The target was the bacterial preprotein translocase subunit SecD, possibly a single domain of it.

Target sequence: MKPHDILPDDTNSVVLDGVTVRKGTVGAFIVNARALADEGSDTAARAAALEDALALVPAMERLGVFDVFRISDESLAAAVAAVRDR

Starting nanobody binder, numbered sequentially along the chain: QVQLQESGGGLVQAGGSLRLSCAASGSNFSFDVMGWYRQAPGKLRELVAAILPFDLKRYADSVKGRFTISRDNAKNTVYLQMNSLKAEDTAVYYCNALGFRRGVLLDYWGQGTQVTVSS

Folding the sequences together gives this model.
């Protein structure tokens, strides 16, 4: 299976199990995870990155990301665990 | 061994206020997430409020504007200020603490404290 078999080049989103998953969801999560890990950034920027990362969790869960991958940052992993279905 | 101890529950009239406290003992580290869940008889346990890293706060829609979560990291303690209480808030309230250490999810729960709101 190739990337365009999941999301055609002329499409920006797909609906998975009633949830819209936008193109770039995993990439955006990674960017936000790196931004919140940057101890050189101010606290407000790091908090905003965490909030944006957590907003992507429902879409990433529908993609099955957490069934295959583990979050290495322990603080982010705990925050994601808190917002996932428990 | 980590233990979470809730306090501050009780009987209160509708429109009243209570403040719940939860202290974590036996831990040399702060938890990444602390929060409050509640369970009424015959219902599933539900999230009430959580405080996440960078002081980010999450609330159930049913309590927004009435409840406020806060924590004191030096005391390893989380608080829930409950205002404008309604009969529907009657439940056992549980403190929860989450952290990851060496790839293991540490997930601790208190014994619960009863909140009863009378009309």
């Amino acid at each position: 299976m190739k990337p365009h078999d999941i999301l055609p080049d002329d499409t920006n989103s797909v609906v998975l199990d009633g949830v819209t998953v936008r193109k770039g969801t995993v990439g955006a999560f990674i960017v936000n995870a790196r931004a919140l890990a940057d101890e050189g950034s101010d606290t407000a920027a790091r908090a905003a990155a965490l909030e944006d990362a957590l907003a992507l969790v429902p879409a990433m869960e529908r993609l099955g990301v957490f069934d295959v991958f583990r979050i290495s940052d322990e603080s982010l992993a705990a925050a994601v665990a808190a917002v996932r279905d428990r | 061994q980590v233990q979470l101890q809730e306090s501050g529950g009780g009987l209160v009239q509708a429109g009243g206020s209570l403040r719940l406290s939860c202290a974590a003992s036996g831990s040399n580290f702060s938890f990444d997430v602390m929060g409050w869940y509640r369970q009424a008889p015959g219902k599933l346990r539900e999230l009430v409020a959580a405080i996440l890293p960078f002081d980010l706060k999450r609330y159930a829609d049913s309590v927004k504007g009435r409840f406020t979560i806060s924590r004191d990291n030096a005391k390893n303690t989380v608080y829930l200020q409950m205002n404008s209480l309604k009969a529907e808030d009657t439940a056992v309230y549980y403190c929860n603490a989450l952290g990851f250490r060496r790839g293991v999810l540490l997930d601790y729960w208190g014994q619960g404290t009863q909140v009863t709101v009378s009309s």

All structures and outcomes described here were predicted by computation, and none was measured in the laboratory.

## Step 1: L56S

Binder Leu56, in CDR2, rested against target Leu50 and Glu51. With the change L56S, the design ranked worse than the starting sequence, which remained the reference. Serine only grazed target Ala47 and Leu50. Binder Phe54 also lost target Leu50, and binder Arg102 lost its backbone hydrogen bond to target Glu74, although new contacts appeared elsewhere. A small polar side chain probably left this nonpolar patch poorly covered.

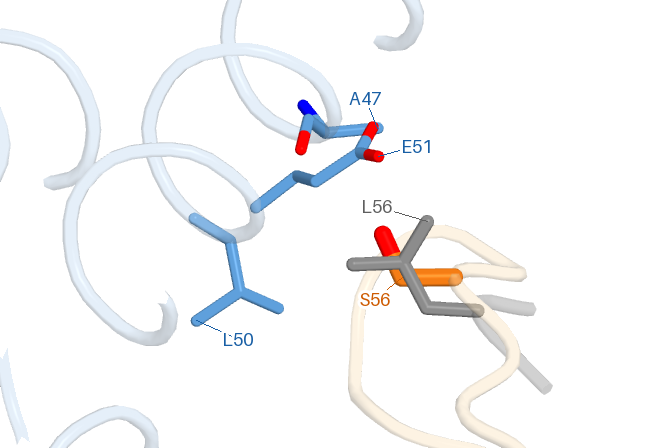
L56S near target Ala47, Leu50 and Glu51, with the old side chain in gray, the new one in orange and target residues in blue. The close-ups each come from a single predicted structure, whose polar contacts are dashed; the text counts only contacts that most of the models share.

## Step 2: G103R

G103R placed a long, positive side chain in CDR3, where glycine had only brushed target Glu74. Predicted affinity was essentially unchanged, and the reference was kept. The arginine stayed at the same marginal level of contact and formed no salt bridge, so proximity to an opposite charge was apparently not enough.

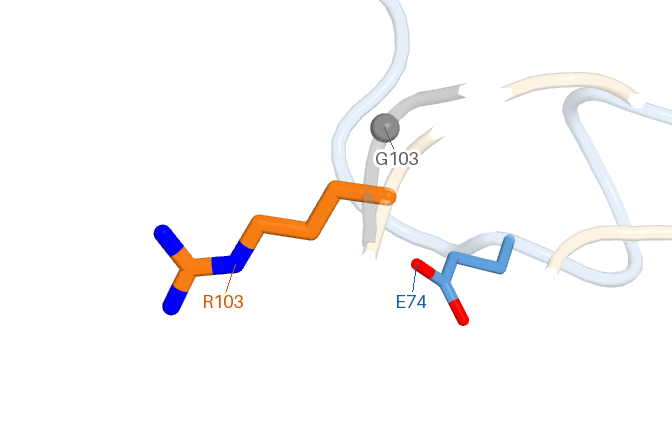
G103R beside target Glu74.

## Step 3: D32F

In CDR1, binder Asp32 hydrogen-bonded to target Ser75 and lay against both that residue and Ala78. The change D32F was computed to be unfavorable and was dropped. The variant could not be placed reliably on the target. Phenylalanine cannot accept the serine's hydrogen bond, and its ring may also have been too large for the site.

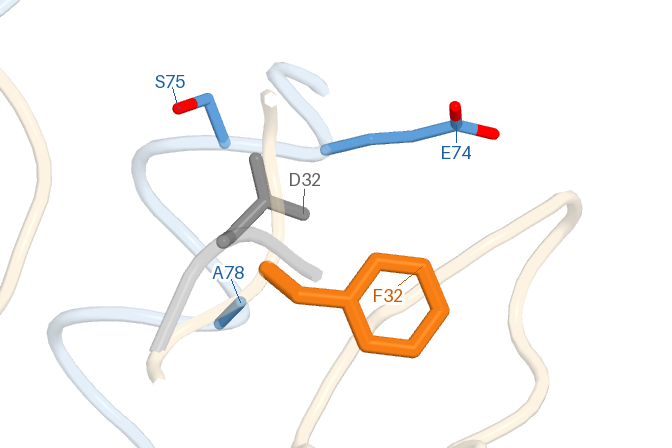
D32F with target Glu74, Ser75 and Ala78.

## Step 4: L56R

L56R replaced the binder leucine that contacted target Leu50 and Glu51 with arginine. Predicted affinity decreased sharply, so the leucine stayed. No dependable binding geometry emerged. Arginine could in principle have paired with Glu51, but this result and that for serine suggested that nonpolar contact with Leu50 mattered more.

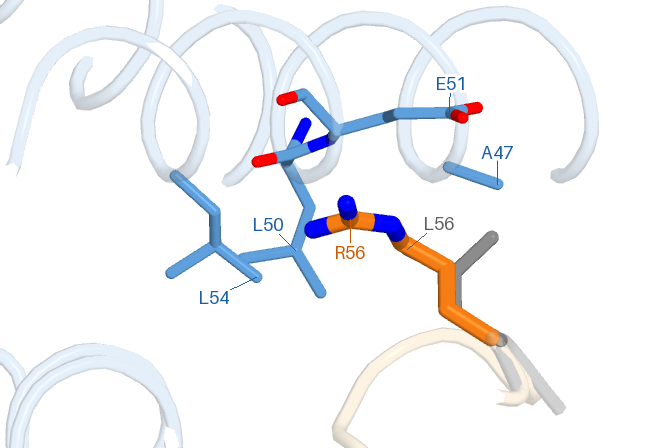
L56R overlaid on the earlier design's pose, with target Ala47, Leu50, Glu51 and Leu54.

## Step 5: F54S

The ring of binder Phe54, in CDR2, lay across target Arg46, Ala47 and Leu50. F54S made the design far less likely to bind, by the model, and was rejected. The position of the variant on the target was uncertain. Serine presumably could not replace the broad surface that the ring presented to this helix.

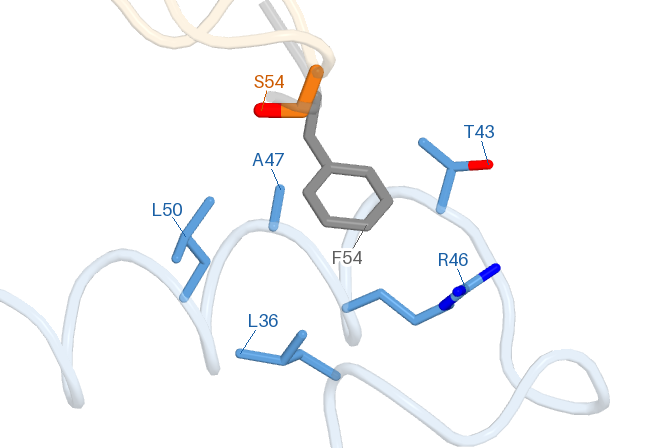
F54S overlaid on the earlier design's pose, with target Leu36, Thr43, Arg46, Ala47 and Leu50.

## Step 6: L105R

Binder Leu105, in CDR3, made only glancing contact with target Ala81 before the change L105R. Predicted affinity increased, and the variant became the reference. Arg105 formed a salt bridge with target Asp85, which probably put a little-used position to work. A salt bridge also appeared between binder Arg58 and target Glu51, while the CDR2 contacts shifted and the hydrogen bond from binder Asn96 to target Arg86 disappeared. The gain may therefore have reflected more than the new charge pair at position 105.

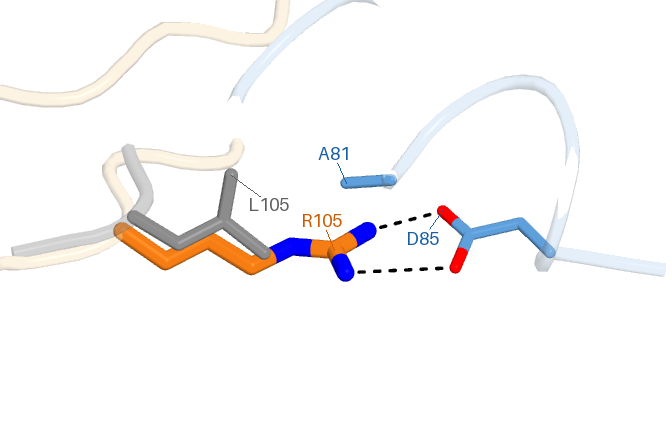
L105R with target Ala81 and Asp85.

## Step 7: V33G

V33G removed the side chain of a CDR1 valine that sat against target Ala78 and Ala82. The design ranked far worse, and the L105R reference was retained. The model found no convincing arrangement of the complex. Alanines leave a low, nonpolar surface on a helix, which valine can fit closely; glycine probably left a gap and may have loosened the loop.

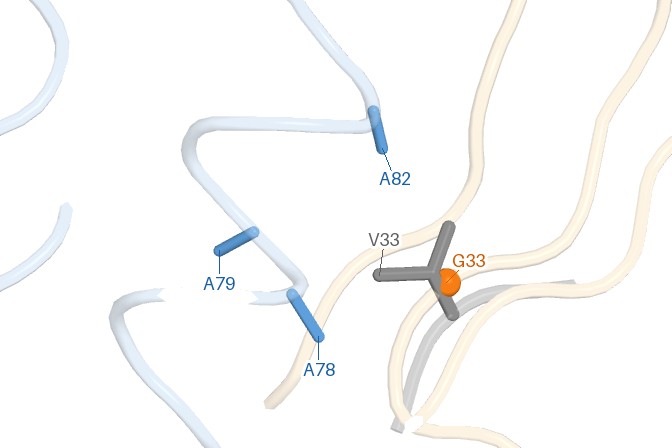
V33G facing target Ala78, Ala79 and Ala82.

## Step 8: R58G

In the reference, binder Arg58 of CDR2 formed a salt bridge with target Glu51. The change R58G was computed to be strongly unfavorable and was not kept. Its binding geometry could not be established. Glycine removed the charge and the long aliphatic stem while adding backbone flexibility, so the effect could not be assigned to the salt bridge alone.

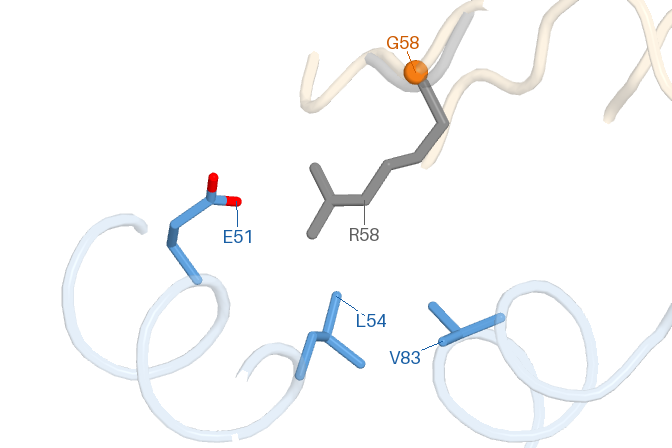
R58G overlaid on the earlier design's pose, with target Glu51, Leu54 and Val83.

## Step 9: L52S

Binder Leu52, also in CDR2, was only lightly in touch with target Leu54 and Ala79. L52S was expected to hurt binding severely, and the reference stood. The variant had no well-defined placement. The leucine's sparse contacts did not explain so large an effect, although it may have shielded a nonpolar region or supported the loop in a way serine could not.

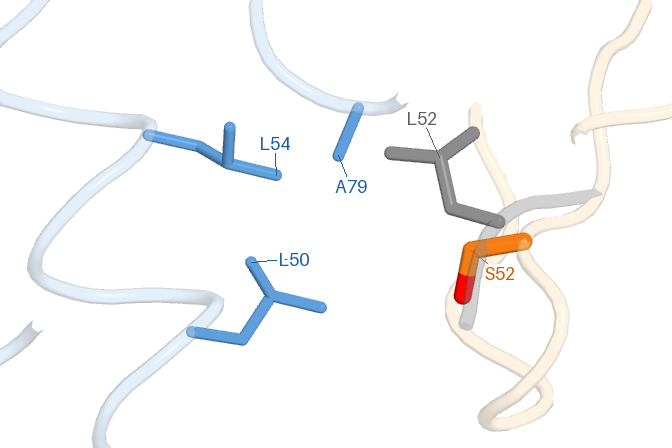
L52S overlaid on the earlier design's pose, with target Leu50, Leu54 and Ala79.

## Step 10: F100Y

F100Y added a hydroxyl to the CDR3 ring that covered target Glu74, Ala77, Ala78 and Ala81. The variant ranked about level with the reference and was not adopted. Tyrosine kept these contacts except the one with Ala81, and it made no new hydrogen bond to the target. The shared aromatic ring seemed to do the work in both residues.

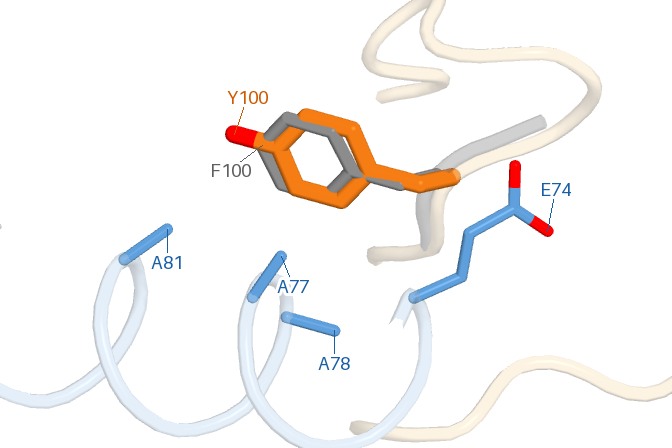
F100Y against target Glu74, Ala77, Ala78 and Ala81.

## Step 11: F54S

F54S was now applied to the Arg105 reference, in which binder Phe54 contacted target Leu36, Thr43, Arg46 and Ala47. Predicted affinity again decreased steeply, and phenylalanine was retained. As before, the model could not settle the variant on the target. The salt bridges gained in step 6 apparently did not compensate for the missing ring.

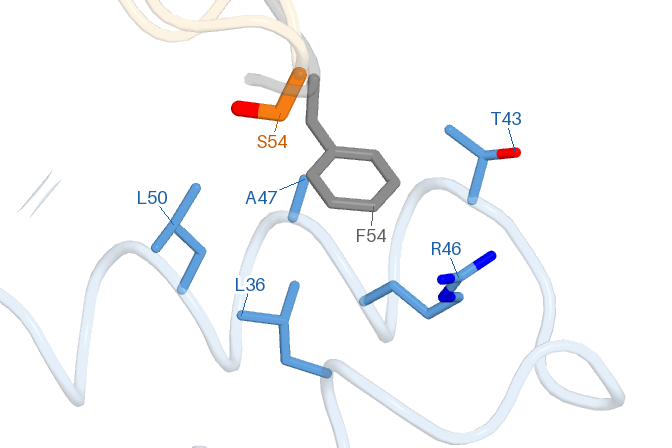
F54S overlaid on the earlier design's pose, with target Leu36, Thr43, Arg46, Ala47 and Leu50.

## Step 12: R102K

Binder Arg102, in CDR3, engaged target Glu74 through a backbone hydrogen bond. The change R102K was computed to be neutral, leaving the reference in place. Lysine preserved the bond. Because it is also long, flexible and positive, it probably supported the same loop conformation.

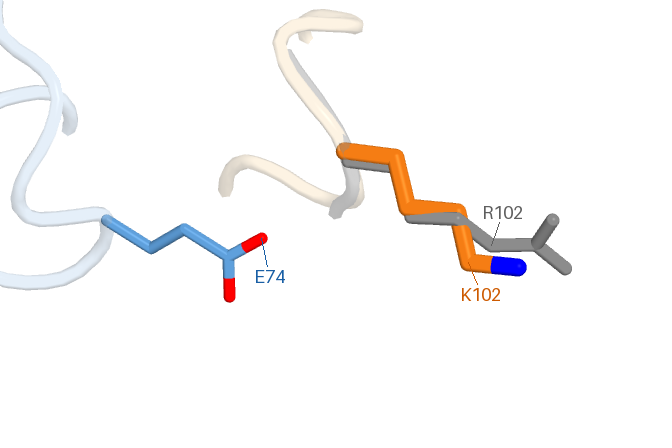
R102K next to target Glu74.

## Step 13: L52F

L52F enlarged the binder leucine that just reached target Leu54 and Ala79. This design ranked better and became the reference, carrying L105R with it. Phe52 pressed against target Leu54, Ala79, Ala82 and Val83, probably filling a nonpolar space between helices that leucine had only partly occupied. That reading also fitted the result for serine in step 9.

Binder Val33 gained contact with target Ala79, and framework Tyr37 regained a hydrogen bond to target Arg86. The salt bridge between binder Arg58 and target Glu51 was lost, suggesting that this particular pairing was dispensable.

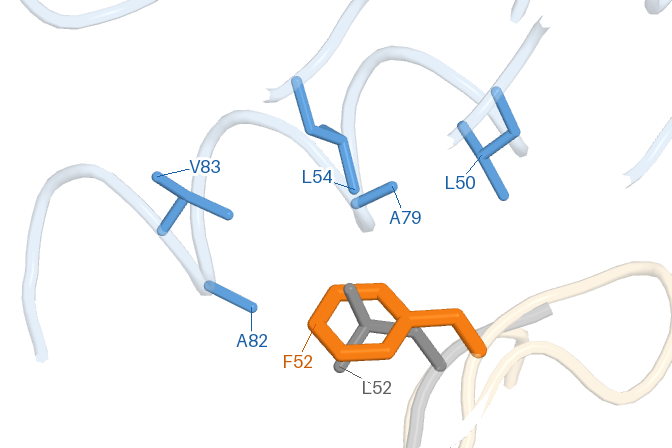
L52F among target Leu50, Leu54, Ala79, Ala82 and Val83.

## Step 14: L98N

In CDR3, binder Leu98 lay against target Ala81 and Ala82. With L98N, the design was less likely to bind, by the model, and the change was discarded. Asparagine only skimmed target Ala78, Ala81 and Ala82, and binder Phe52 lost its contact with Ala82. The alanine methyl groups offered an amide no hydrogen-bonding partner, which likely made it a poor substitute for leucine.

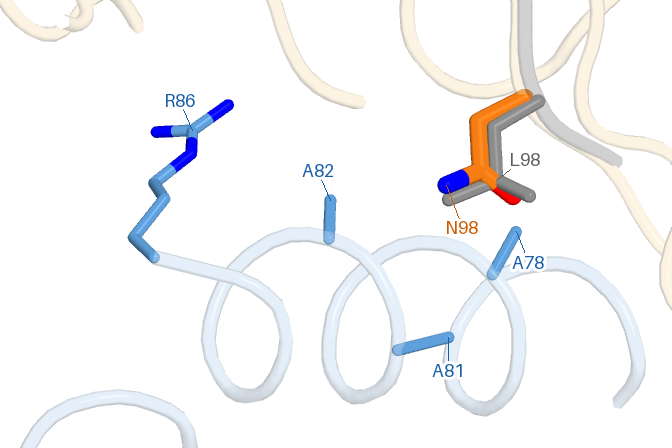
L98N with target Ala78, Ala81, Ala82 and Arg86.

## Step 15: N96Q

N96Q lengthened the CDR3 asparagine, which in this reference again hydrogen-bonded to target Arg86. The change was expected to make little difference and was not carried forward. Glutamine had no consistent contact with the target. The lost bond thus appeared to contribute little, perhaps because binder Tyr37 and Asp107 also engaged Arg86.

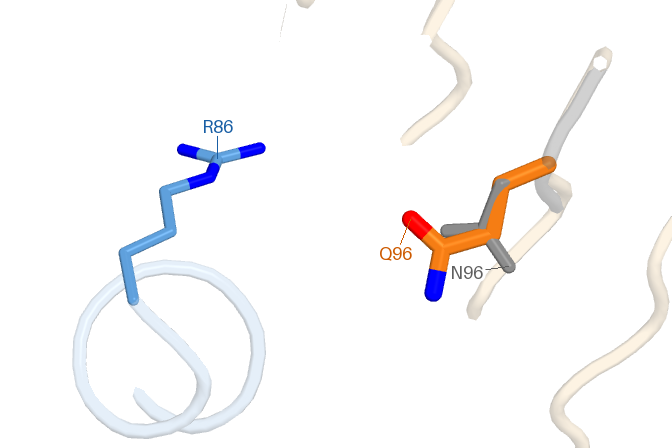
N96Q near target Arg86.

## Step 16: D107Y

Binder Asp107, in CDR3, formed a salt bridge with Arg86, the last residue of the target sequence. Predicted affinity decreased with D107Y, so aspartate was kept. Tyrosine made only slight contact with target Asp85, and the hydrogen bond from binder Tyr37 to target Arg86 disappeared as well. In light of step 15, the negative charge seemed more important for holding Arg86 than the neutral amide at position 96.

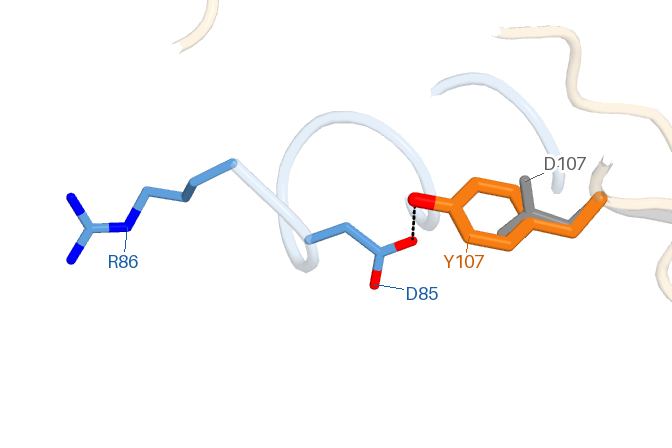
D107Y with target Asp85 and Arg86.

## Step 17: S30K

S30K altered a CDR1 serine that had no persistent contact with the target. The ranking was about the same, and the reference did not change. Lysine likewise made no lasting contact, so its charge presumably remained in solvent.

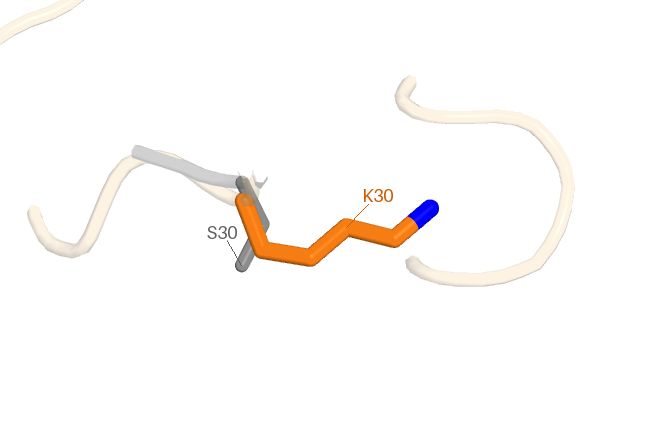
S30K, with no target residue close enough to be drawn.

## Step 18: R102I

R102I put isoleucine at the binder position whose backbone hydrogen-bonded to target Glu74. The change was computed to be highly unfavorable and was rejected. No trustworthy pose was obtained. A backbone contact alone did not explain such sensitivity to the side chain. Since lysine had been tolerated, positive charge near Glu74 may have mattered, or the branched, nonpolar isoleucine may have distorted the loop.

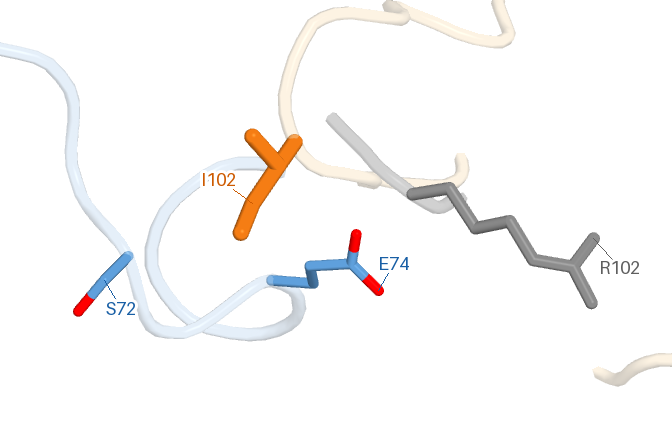
R102I overlaid on the earlier design's pose, with target Ser72 and Glu74.

## Step 19: L98R

L98R introduced a charge at the binder leucine that covered target Ala81 and Ala82. The variant ranked far worse, and the reference was retained. Arg98 contacted target Ala82 and formed a salt bridge with Asp85, but it no longer covered Ala81. Binder Phe100 also lost Ala81, and binder Tyr37 lost its hold on target Arg86. As with asparagine, a polar group probably suited this alanine surface poorly, and the new salt bridge did not offset the disruption.

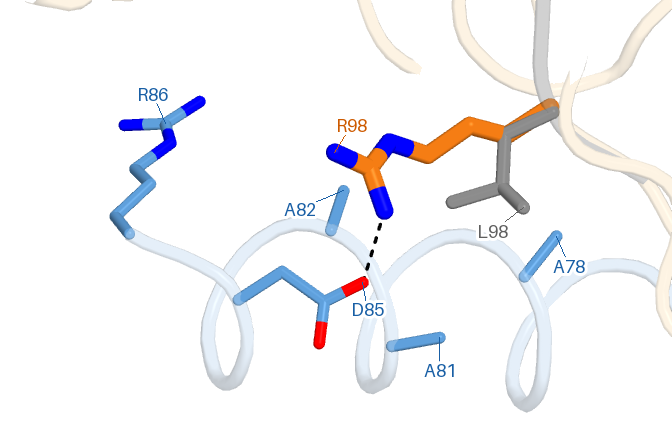
L98R with target Ala78, Ala81, Ala82, Asp85 and Arg86.

## Final design and target preferences

The best design overall was the reference from step 13, which combined L105R and L52F. It ranked far better than the starting nanobody, although its interface was predicted with only moderate confidence.

Final sequence: QVQLQESGGGLVQAGGSLRLSCAASGSNFSFDVMGWYRQAPGKLRELVAAIFPFDLKRYADSVKGRFTISRDNAKNTVYLQMNSLKAEDTAVYYCNALGFRRGVRLDYWGQGTQVTVSS

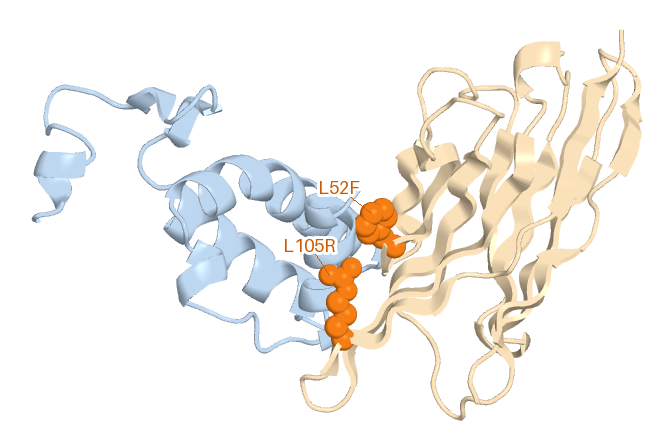
The final complex, with the target in pale blue, the binder in pale orange and the side chains that differ from the start as orange spheres.

The predictions favored nonpolar side chains over the target's alanine- and leucine-rich helical surface. Binder Val33 and Leu98 covered the stretch around target Ala78, Ala81 and Ala82, alongside either phenylalanine or tyrosine at binder position 100. Binder Phe52 filled the space bounded by target Leu54, Ala79, Ala82 and Val83, while binder Phe54 and Leu56 covered the region around target Leu50.

Around this core, the predictions favored polar groups with well-placed partners: binder Arg105 with target Asp85, binder Asp107 and Tyr37 with target Arg86, and binder Asp32 with target Ser75. Arginine or lysine suited binder position 102, near target Glu74, and arginine was much preferred to glycine at position 58. The changes tried at binder positions 30, 96 and 103 made little difference.

The predictions argued against small or polar replacements at binder positions 33, 52, 54, 56 and 98, against aromatic rings in place of Asp32 or Asp107, and against isoleucine at 102. Added charge was favored where it reached a partner from the edge of the interface, as at binder position 105, and disfavored where it displaced a well-seated leucine, as at 56 and 98, even when a salt bridge formed.